Designing a minibinder against a DUF4309 domain-containing protein from Priestia

The target is a DUF4309 domain-containing protein from the bacterial genus Priestia, and the sequence used may be only one domain of it. The binder is a minibinder of 67 residues. Every structure and outcome described here was computed with a model, and none was measured in the laboratory.

Target sequence: MKKAKMIAATALIGASFTGGIGATVHAESPNMTKTTNIKDEQKQRALNTLLGLYSKAQEGKVYGGFSDQFVVGETTRTEVYNSIGKPYSVEGNFEHYSGSMGQASYDFSYDKKGVLKEVRYFGTNVERQTNLGGITPDMMIKHLGKEDRTHIITGTNETNHIYDLEDYTLEFVESADHTISHVNLVAQ

Starting binder sequence: MKLESDLSKEELIELGKKYFGDDAKAAVMMFYIIPRMYRYYEGKEPTVEELEEKAKKYAEQYRELRQ

Backbone model:
């Protein structure tokens, strides 16, 4: 049975409604209103990122700058190199990519035939602090449901929250400070 | 022993330039790639000695990958 949760139902969160006049009736504290709006916006960005990661993972793609170009289990190393060039460095089985100024960081691995096997998404510096860093285990359970597997990564004491999709495995890695530090998409 | 956080951004660039040859490559390697290998894969902040060892290794790889 497929996991049928593929709808990014947040596509029209910005739906307006009538009745916006009431804000002119009472004096409001600017600092308190501004602080509340910032926190709500950060939570919404984290939720949008969570749902986008999950929705793209259903297609074998990782959300973010390169995600629409590459599909784990299908894209080859040659295709990656032709699209974004050769990696900066290699450690173990992972080839490292990073951008400057606003571009996300990725690590790629390939199977023995040179087919993309795993993409690790680290986001931009800003995304690590807000979009990924605002994703919590409670938010994941509320919107995605219970994860299929959990394990502790002994080297870093991180918690790997694992969702099994039909053709892919999606992993949210929670750092010791209880924020999501990176996301892995693996071809099954 | 000195840690990565004991160095300014300028000092990190100068350390990286020793191996990568220019400011742009040094910045990518020293600010993003090498710290990621320690912080997210090993759960630690590197020492300056560790940074330099990794920079030397990755500079060799960078050249080899483009040969």

The site on the target is built mostly from strands. At one end lie Lys86 and Pro87, in a loop, followed by the strand residues Tyr88, Ser89, Val90 and Glu91. Further across are His96, Tyr97, Ser98, Ser105 and Asp107, and beyond them Arg120, Phe122, Arg128 and Ser181. The surface is therefore mixed: aromatic rings to pack against, two acidic side chains at Glu91 and Asp107, and exposed backbone that can form hydrogen bonds.

The binder meets this surface with helices 2 and 3. In the starting model, helix 2 placed Val28, Met29 and Ile33 against the target's Tyr88, while Arg36 formed a salt bridge with Asp107. Helix 3 placed Lys54 and Lys57 beside Glu91, and its far end reached Lys86 and Pro87. Each round below altered the template, meaning the best design so far, and a variant replaced the template only if it ranked better. A substitution written p.Lys54Gln turns the binder's Lys54 into glutamine.

Round 1 tested p.Lys54Gln on helix 3. In the template, the binder's Lys54 formed a salt bridge with the target's Glu91. The substitution was strongly disfavored by the calculation, and the template stayed as it was. The model gave no reliable placement for the variant, so Gln54's contacts cannot be read. A likely reason is charge: glutamine is polar but neutral, and cannot form a salt bridge with an acid.

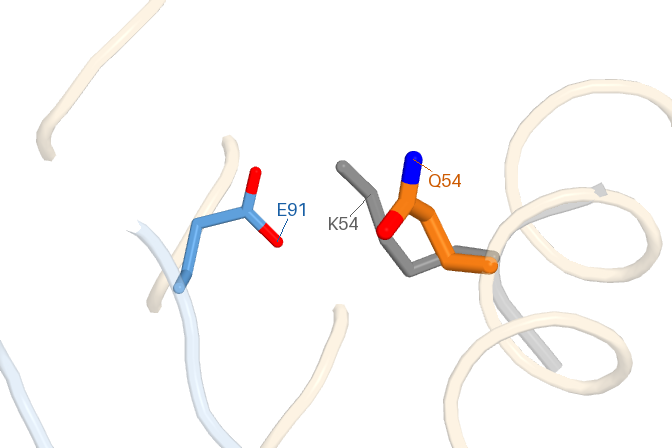
Close-up of p.Lys54Gln laid onto the earlier design's pose, with the old side chain gray, the new one orange and the target's Glu91 blue. In every panel, a dashed line is a polar contact in that particular model; some don't hold up in repeat predictions, and the text doesn't count them.

Round 2 moved to the end of helix 3 with p.Leu65Gln. The binder's Leu65 packed on the target's Pro87, and its backbone formed a hydrogen bond with Lys86. This change was expected to hurt binding badly, and the template was kept. Gln65 made only slight contact with Lys86, Pro87 and Val90, and the neighboring Arg66 lost its hydrogen bond to the backbone of Pro87. Glutamine's polar side chain probably suits a spot beside proline less well than leucine's greasy one.

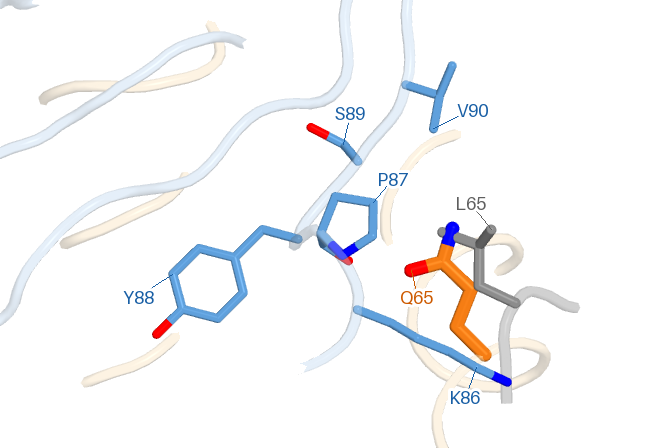
Close-up of p.Leu65Gln, with the target's Lys86, Pro87, Tyr88, Ser89 and Val90 drawn.

Round 3 returned to the same position with p.Leu65Phe, again replacing the leucine that sat against Pro87. The calculation saw essentially no difference, so the template did not change. Phe65 spread its packing over the target's Lys86, Pro87, Ser89 and Val90, but the backbone hydrogen bond to Lys86 was absent from the model. The wider packing may have offset that loss.

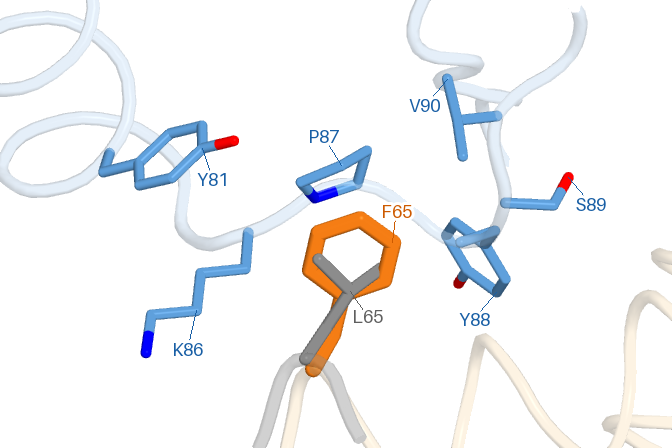
Close-up of p.Leu65Phe, with the target's Tyr81, Lys86, Pro87, Tyr88, Ser89 and Val90 drawn.

Round 4 combined p.Glu42Arg on helix 2 with p.Lys57Glu on helix 3. Glu42 only grazed the target's Gly155 and Thr156, whereas Lys57 formed a salt bridge with Glu91. Together they brought a large predicted loss, and neither was carried forward. The variant's pose was too uncertain to show new contacts. Placing Glu57 near the target's Glu91 would set two negative charges close together, which is a plausible cause, but the pair was never separated and the share of each substitution is unknown.

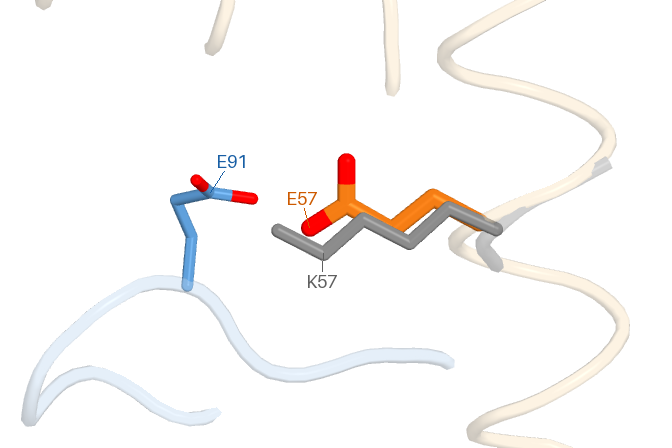
Close-up of p.Lys57Glu laid onto the earlier design's pose, with the target's Glu91 drawn.

Round 5 tried p.Met37Lys on helix 2, where the binder's Met37 packed on the target's His96. The modelled interaction became much weaker, and the template stood. No dependable pose emerged, so what Lys37 would touch is unknown. The likeliest explanation is that a charged side chain replaced a greasy one at a packing position.

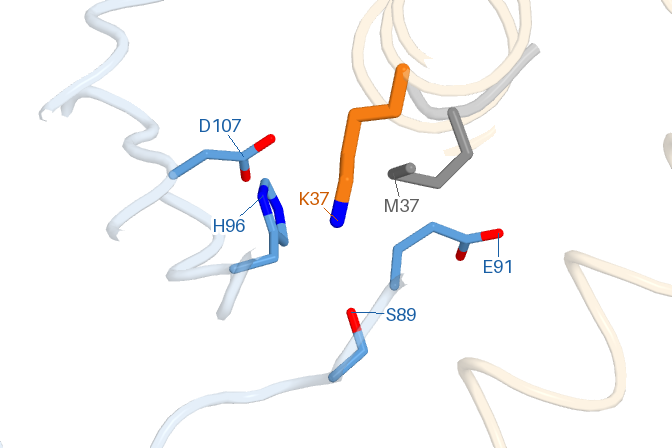
Close-up of p.Met37Lys, with the target's Ser89, Glu91, His96 and Asp107 drawn.

Round 6 made a gentler change at the end of helix 3, p.Leu65Met, at the residue that packed on Pro87 and bonded through its backbone to Lys86. The prediction was level with the template, which was retained. Met65 kept both contacts, as might be expected when one greasy side chain replaces another of similar size.

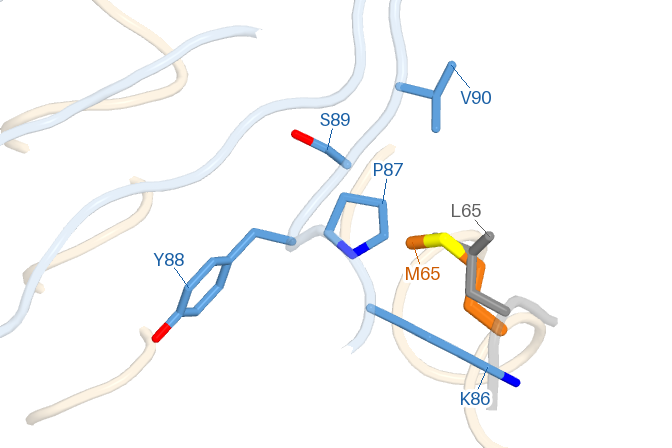
Close-up of p.Leu65Met, with the target's Lys86, Pro87, Tyr88, Ser89 and Val90 drawn.

Round 7 paired p.Tyr32Ile on helix 2 with p.Tyr62Lys on helix 3. The binder's Tyr32 touched the target's Ser98, Gly99 and Asn125 only lightly, while Tyr62 packed on Tyr88. The pair was heavily disfavored by the calculation and was dropped. The model could not place this variant with confidence either. Losing the aromatic ring of Tyr62 beside the target's Tyr88 may have contributed, but the result does not show which substitution did the harm.

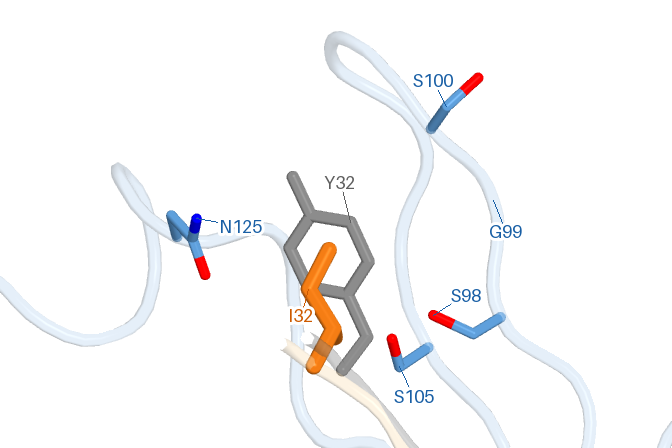
Close-up of p.Tyr32Ile laid onto the earlier design's pose, with the target's Ser98, Gly99, Ser100, Ser105 and Asn125 drawn.

Round 8 tested p.Tyr32Leu alone, at the same lightly engaged tyrosine. This substitution was favored by the calculation, a plain gain, and the design carrying Leu32 became the template. Leu32 packed on the target's Ser98, and the binder's Arg36 gained a hydrogen bond to Ser98. The smaller side chain may simply fit better here than the bulky tyrosine.

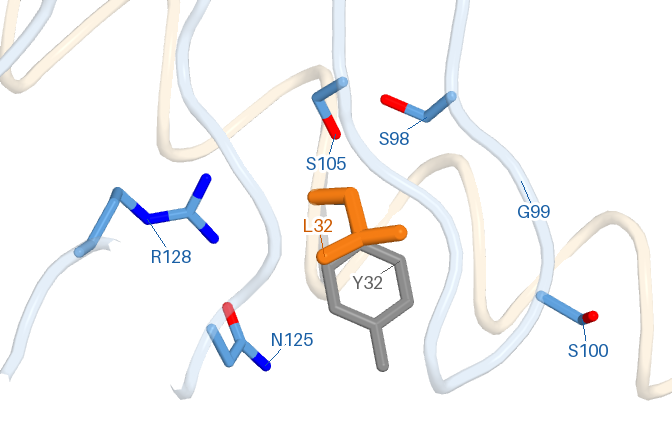
Close-up of p.Tyr32Leu, with the target's Ser98, Gly99, Ser100, Ser105, Asn125 and Arg128 drawn.

Round 9 combined p.Leu32Val with p.Arg36Phe, both on helix 2. Leu32 packed on Ser98. Arg36 did far more: it formed a salt bridge with the target's Asp107, hydrogen bonds to Ser98, Ser105 and the backbone of Tyr97, and packing on Phe122. The predicted loss was large, and the template kept Leu32 and Arg36. The new contacts could not be resolved. Phenylalanine has no charge to pair with Asp107, which probably mattered, though the effect of Val32 was not isolated.

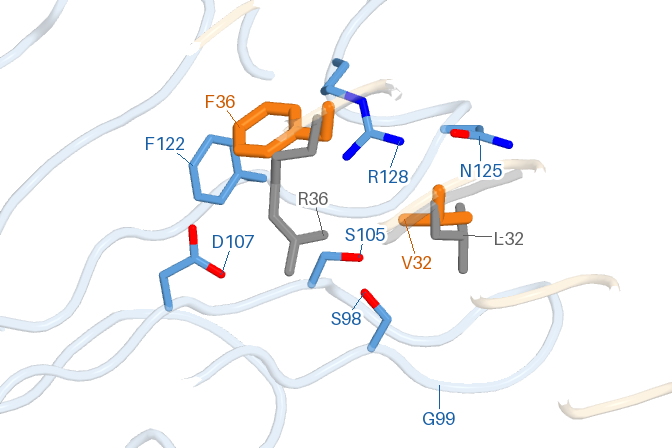
Close-up of p.Leu32Val and p.Arg36Phe laid onto the earlier design's pose, with the target's Ser98, Gly99, Ser105, Asp107, Phe122, Asn125 and Arg128 drawn.

Round 10 joined p.Arg39Gln on helix 2 to p.Gln61Arg on helix 3. The binder's Arg39 made marginal contact with the target's Thr156. Gln61 packed on Val90, and its side chain formed a hydrogen bond to that residue's backbone. The combination was expected to hurt severely, and the template went on unaltered. With no trustworthy pose, the contacts give no firm explanation. Arginine is larger than glutamine and charged, so it may not fit Gln61's place, but the two changes were not tested apart.

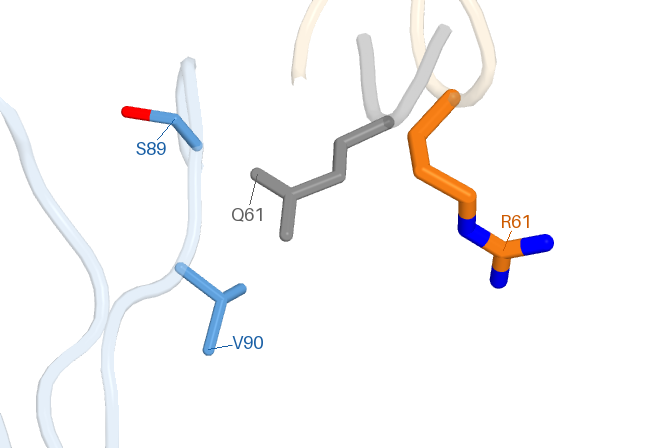
Close-up of p.Gln61Arg laid onto the earlier design's pose, with the target's Ser89 and Val90 drawn.

Round 11 introduced p.Tyr40Gln on helix 2 and p.Arg66His at the end of helix 3. Tyr40 packed on the target's Phe122, Arg128 and Ser181, while the side chain of Arg66 formed hydrogen bonds to the backbone of Lys86 and Pro87. The calculation predicted a clear gain, and the template now carried Gln40 and His66 along with Leu32. Gln40 packed only on Phe122, and His66 packed on Lys86. Both residues made fewer listed contacts than before, so the contacts do not explain the improvement, and this round alone cannot divide the credit.

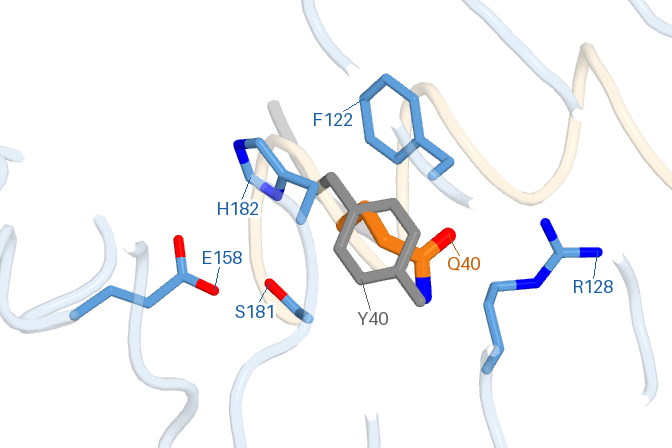
Close-up of p.Tyr40Gln, with the target's Phe122, Arg128, Glu158, Ser181 and His182 drawn.

Round 12 examined one half of that pair through p.His66Arg, which restored arginine at position 66 while keeping Gln40. His66 had been packing on the target's Lys86. The modelled interaction got far weaker, so His66 stayed in the template. The pose was unreliable. Histidine carries less positive charge than arginine and may sit more easily beside a lysine. The result also shows that, with Gln40 present, the prediction depended on His66.

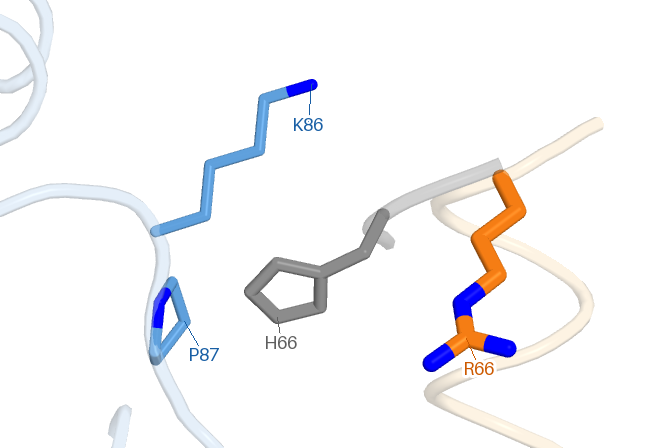
Close-up of p.His66Arg laid onto the earlier design's pose, with the target's Lys86 and Pro87 drawn.

Round 13 isolated position 36 with p.Arg36Gln. Arg36 held the salt bridge with Asp107, the hydrogen bonds to Ser98, Ser105 and the backbone of Tyr97, and the packing on Phe122. A large loss was predicted, and the template remained in place. The binder shifted on the target, leaving Gln36 in slight contact with Arg120 and His182. Val28 lost its packing on Tyr88 and Tyr41 its packing on Phe122, although Tyr58 gained packing on Glu91. Glutamine's lack of charge is the simplest explanation, since it cannot replace the salt bridge.

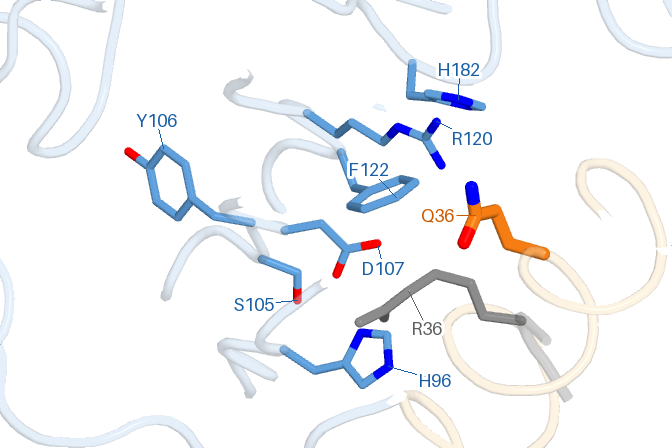
Close-up of p.Arg36Gln, with the target's His96, Ser105, Tyr106, Asp107, Arg120, Phe122 and His182 drawn.

Round 14 trimmed position 32 with p.Leu32Ala, removing most of the side chain that packed on Ser98. The predicted strength was practically unchanged, and the template kept its leucine. Ala32 made only faint contact with the target's Ser98 and Ser105, and Arg36 lost its hydrogen bond to Ser98. Leucine's packing therefore seems to count for little; the earlier gain may owe more to removing the tyrosine.

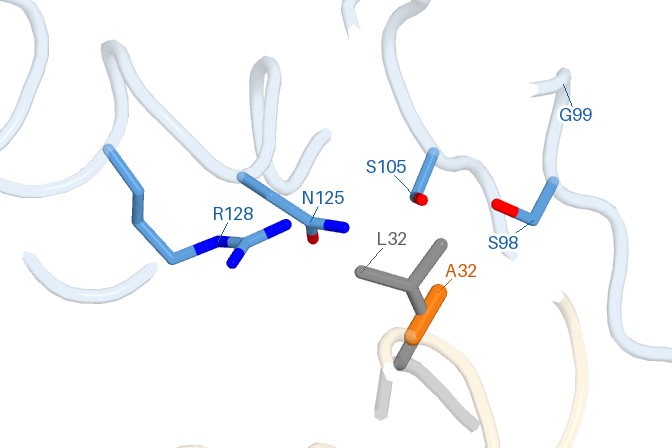
Close-up of p.Leu32Ala, with the target's Ser98, Gly99, Ser105, Asn125 and Arg128 drawn.

Round 15 combined p.Arg36Gln with p.Glu42His, both on helix 2. Arg36 had the same set of contacts as before, centered on Asp107, and Glu42 only brushed the target's Thr156. The pair was disfavored by a wide margin, and the template was untouched. No new contacts could be read with confidence. Because p.Arg36Gln had already been predicted to be very damaging alone, it probably accounts for much of this loss, while the effect of His42 remains unknown.

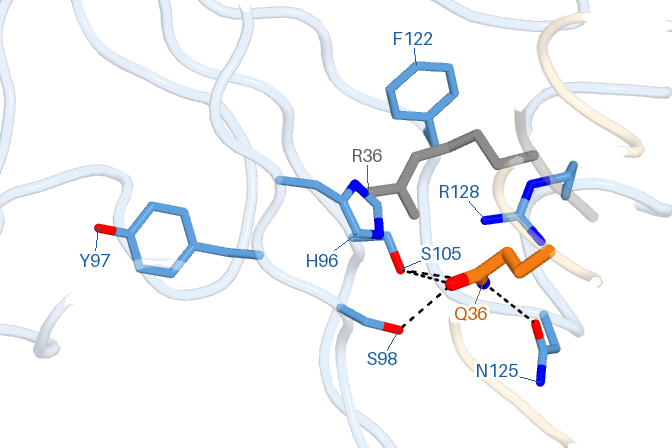
Close-up of p.Arg36Gln, with the target's His96, Tyr97, Ser98, Ser105, Phe122, Asn125 and Arg128 drawn.

Round 16 put p.Gln40Glu on helix 2 together with p.Tyr62Pro on helix 3. Gln40 packed on the target's Phe122, and Tyr62 packed on Tyr88. This pair, too, was predicted to be much worse than the template and was not adopted. The model offered no firm pose. Proline commonly disrupts helices and also lacks tyrosine's aromatic ring, so it is a reasonable suspect, but Glu40 was not tested separately.

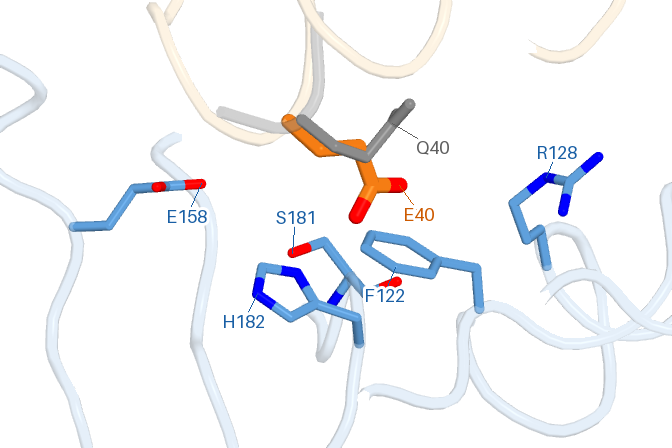
Close-up of p.Gln40Glu laid onto the earlier design's pose, with the target's Phe122, Arg128, Glu158, Ser181 and His182 drawn.

The best design overall was the template from round 11, which differs from the start by p.Tyr32Leu, p.Tyr40Gln and p.Arg66His. It was predicted to bind far better than the starting design, with a confidently modelled interface.

Final binder sequence: MKLESDLSKEELIELGKKYFGDDAKAAVMMFLIIPRMYRQYEGKEPTVEELEEKAKKYAEQYRELHQ

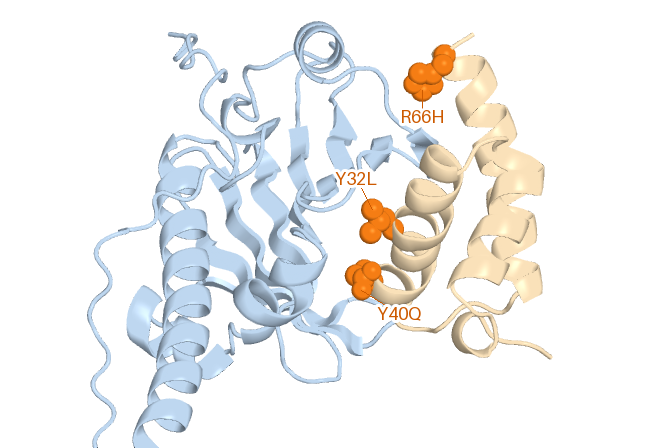
The whole final complex, with the target pale blue, the binder pale orange and the side chains that differ from the start shown as orange spheres.

What does this target want from a binder? Above all, the predictions favor a positive charge facing each acidic patch. Arginine at position 36 is the best-supported choice, because glutamine there was predicted to be very damaging even alone. It answers the target's Asp107 and also reaches Tyr97, Ser105 and Phe122. Near Glu91, lysine at position 54 is favored over neutral glutamine. Lysine at 57 looks sensible for the same reason, though its reversal to glutamate was tested only alongside another change.

The greasy positions need greasy side chains. At position 65, beside Pro87, leucine, methionine and phenylalanine were predicted to be about equal, while glutamine was much worse. At position 37, beside His96, methionine is favored over lysine. Tyrosine at 62, against Tyr88, is worth keeping as a precaution: both replacements came with large predicted losses, but each had a partner substitution. The same caution applies to Gln61, which binds the backbone of Val90.

Other positions reward restraint. At position 32, leucine is favored over tyrosine and alanine does about as well as leucine, so bulk there appears unnecessary; isoleucine and valine were never tested alone. At position 66, histidine is favored over arginine when glutamine occupies position 40. Whether Gln40 helps by itself was not settled. The predictions therefore favor keeping the charged and greasy anchors, avoiding neutral or like-charged residues opposite the target's acids, and treating contact counts with care, since one of the gains came with fewer contacts.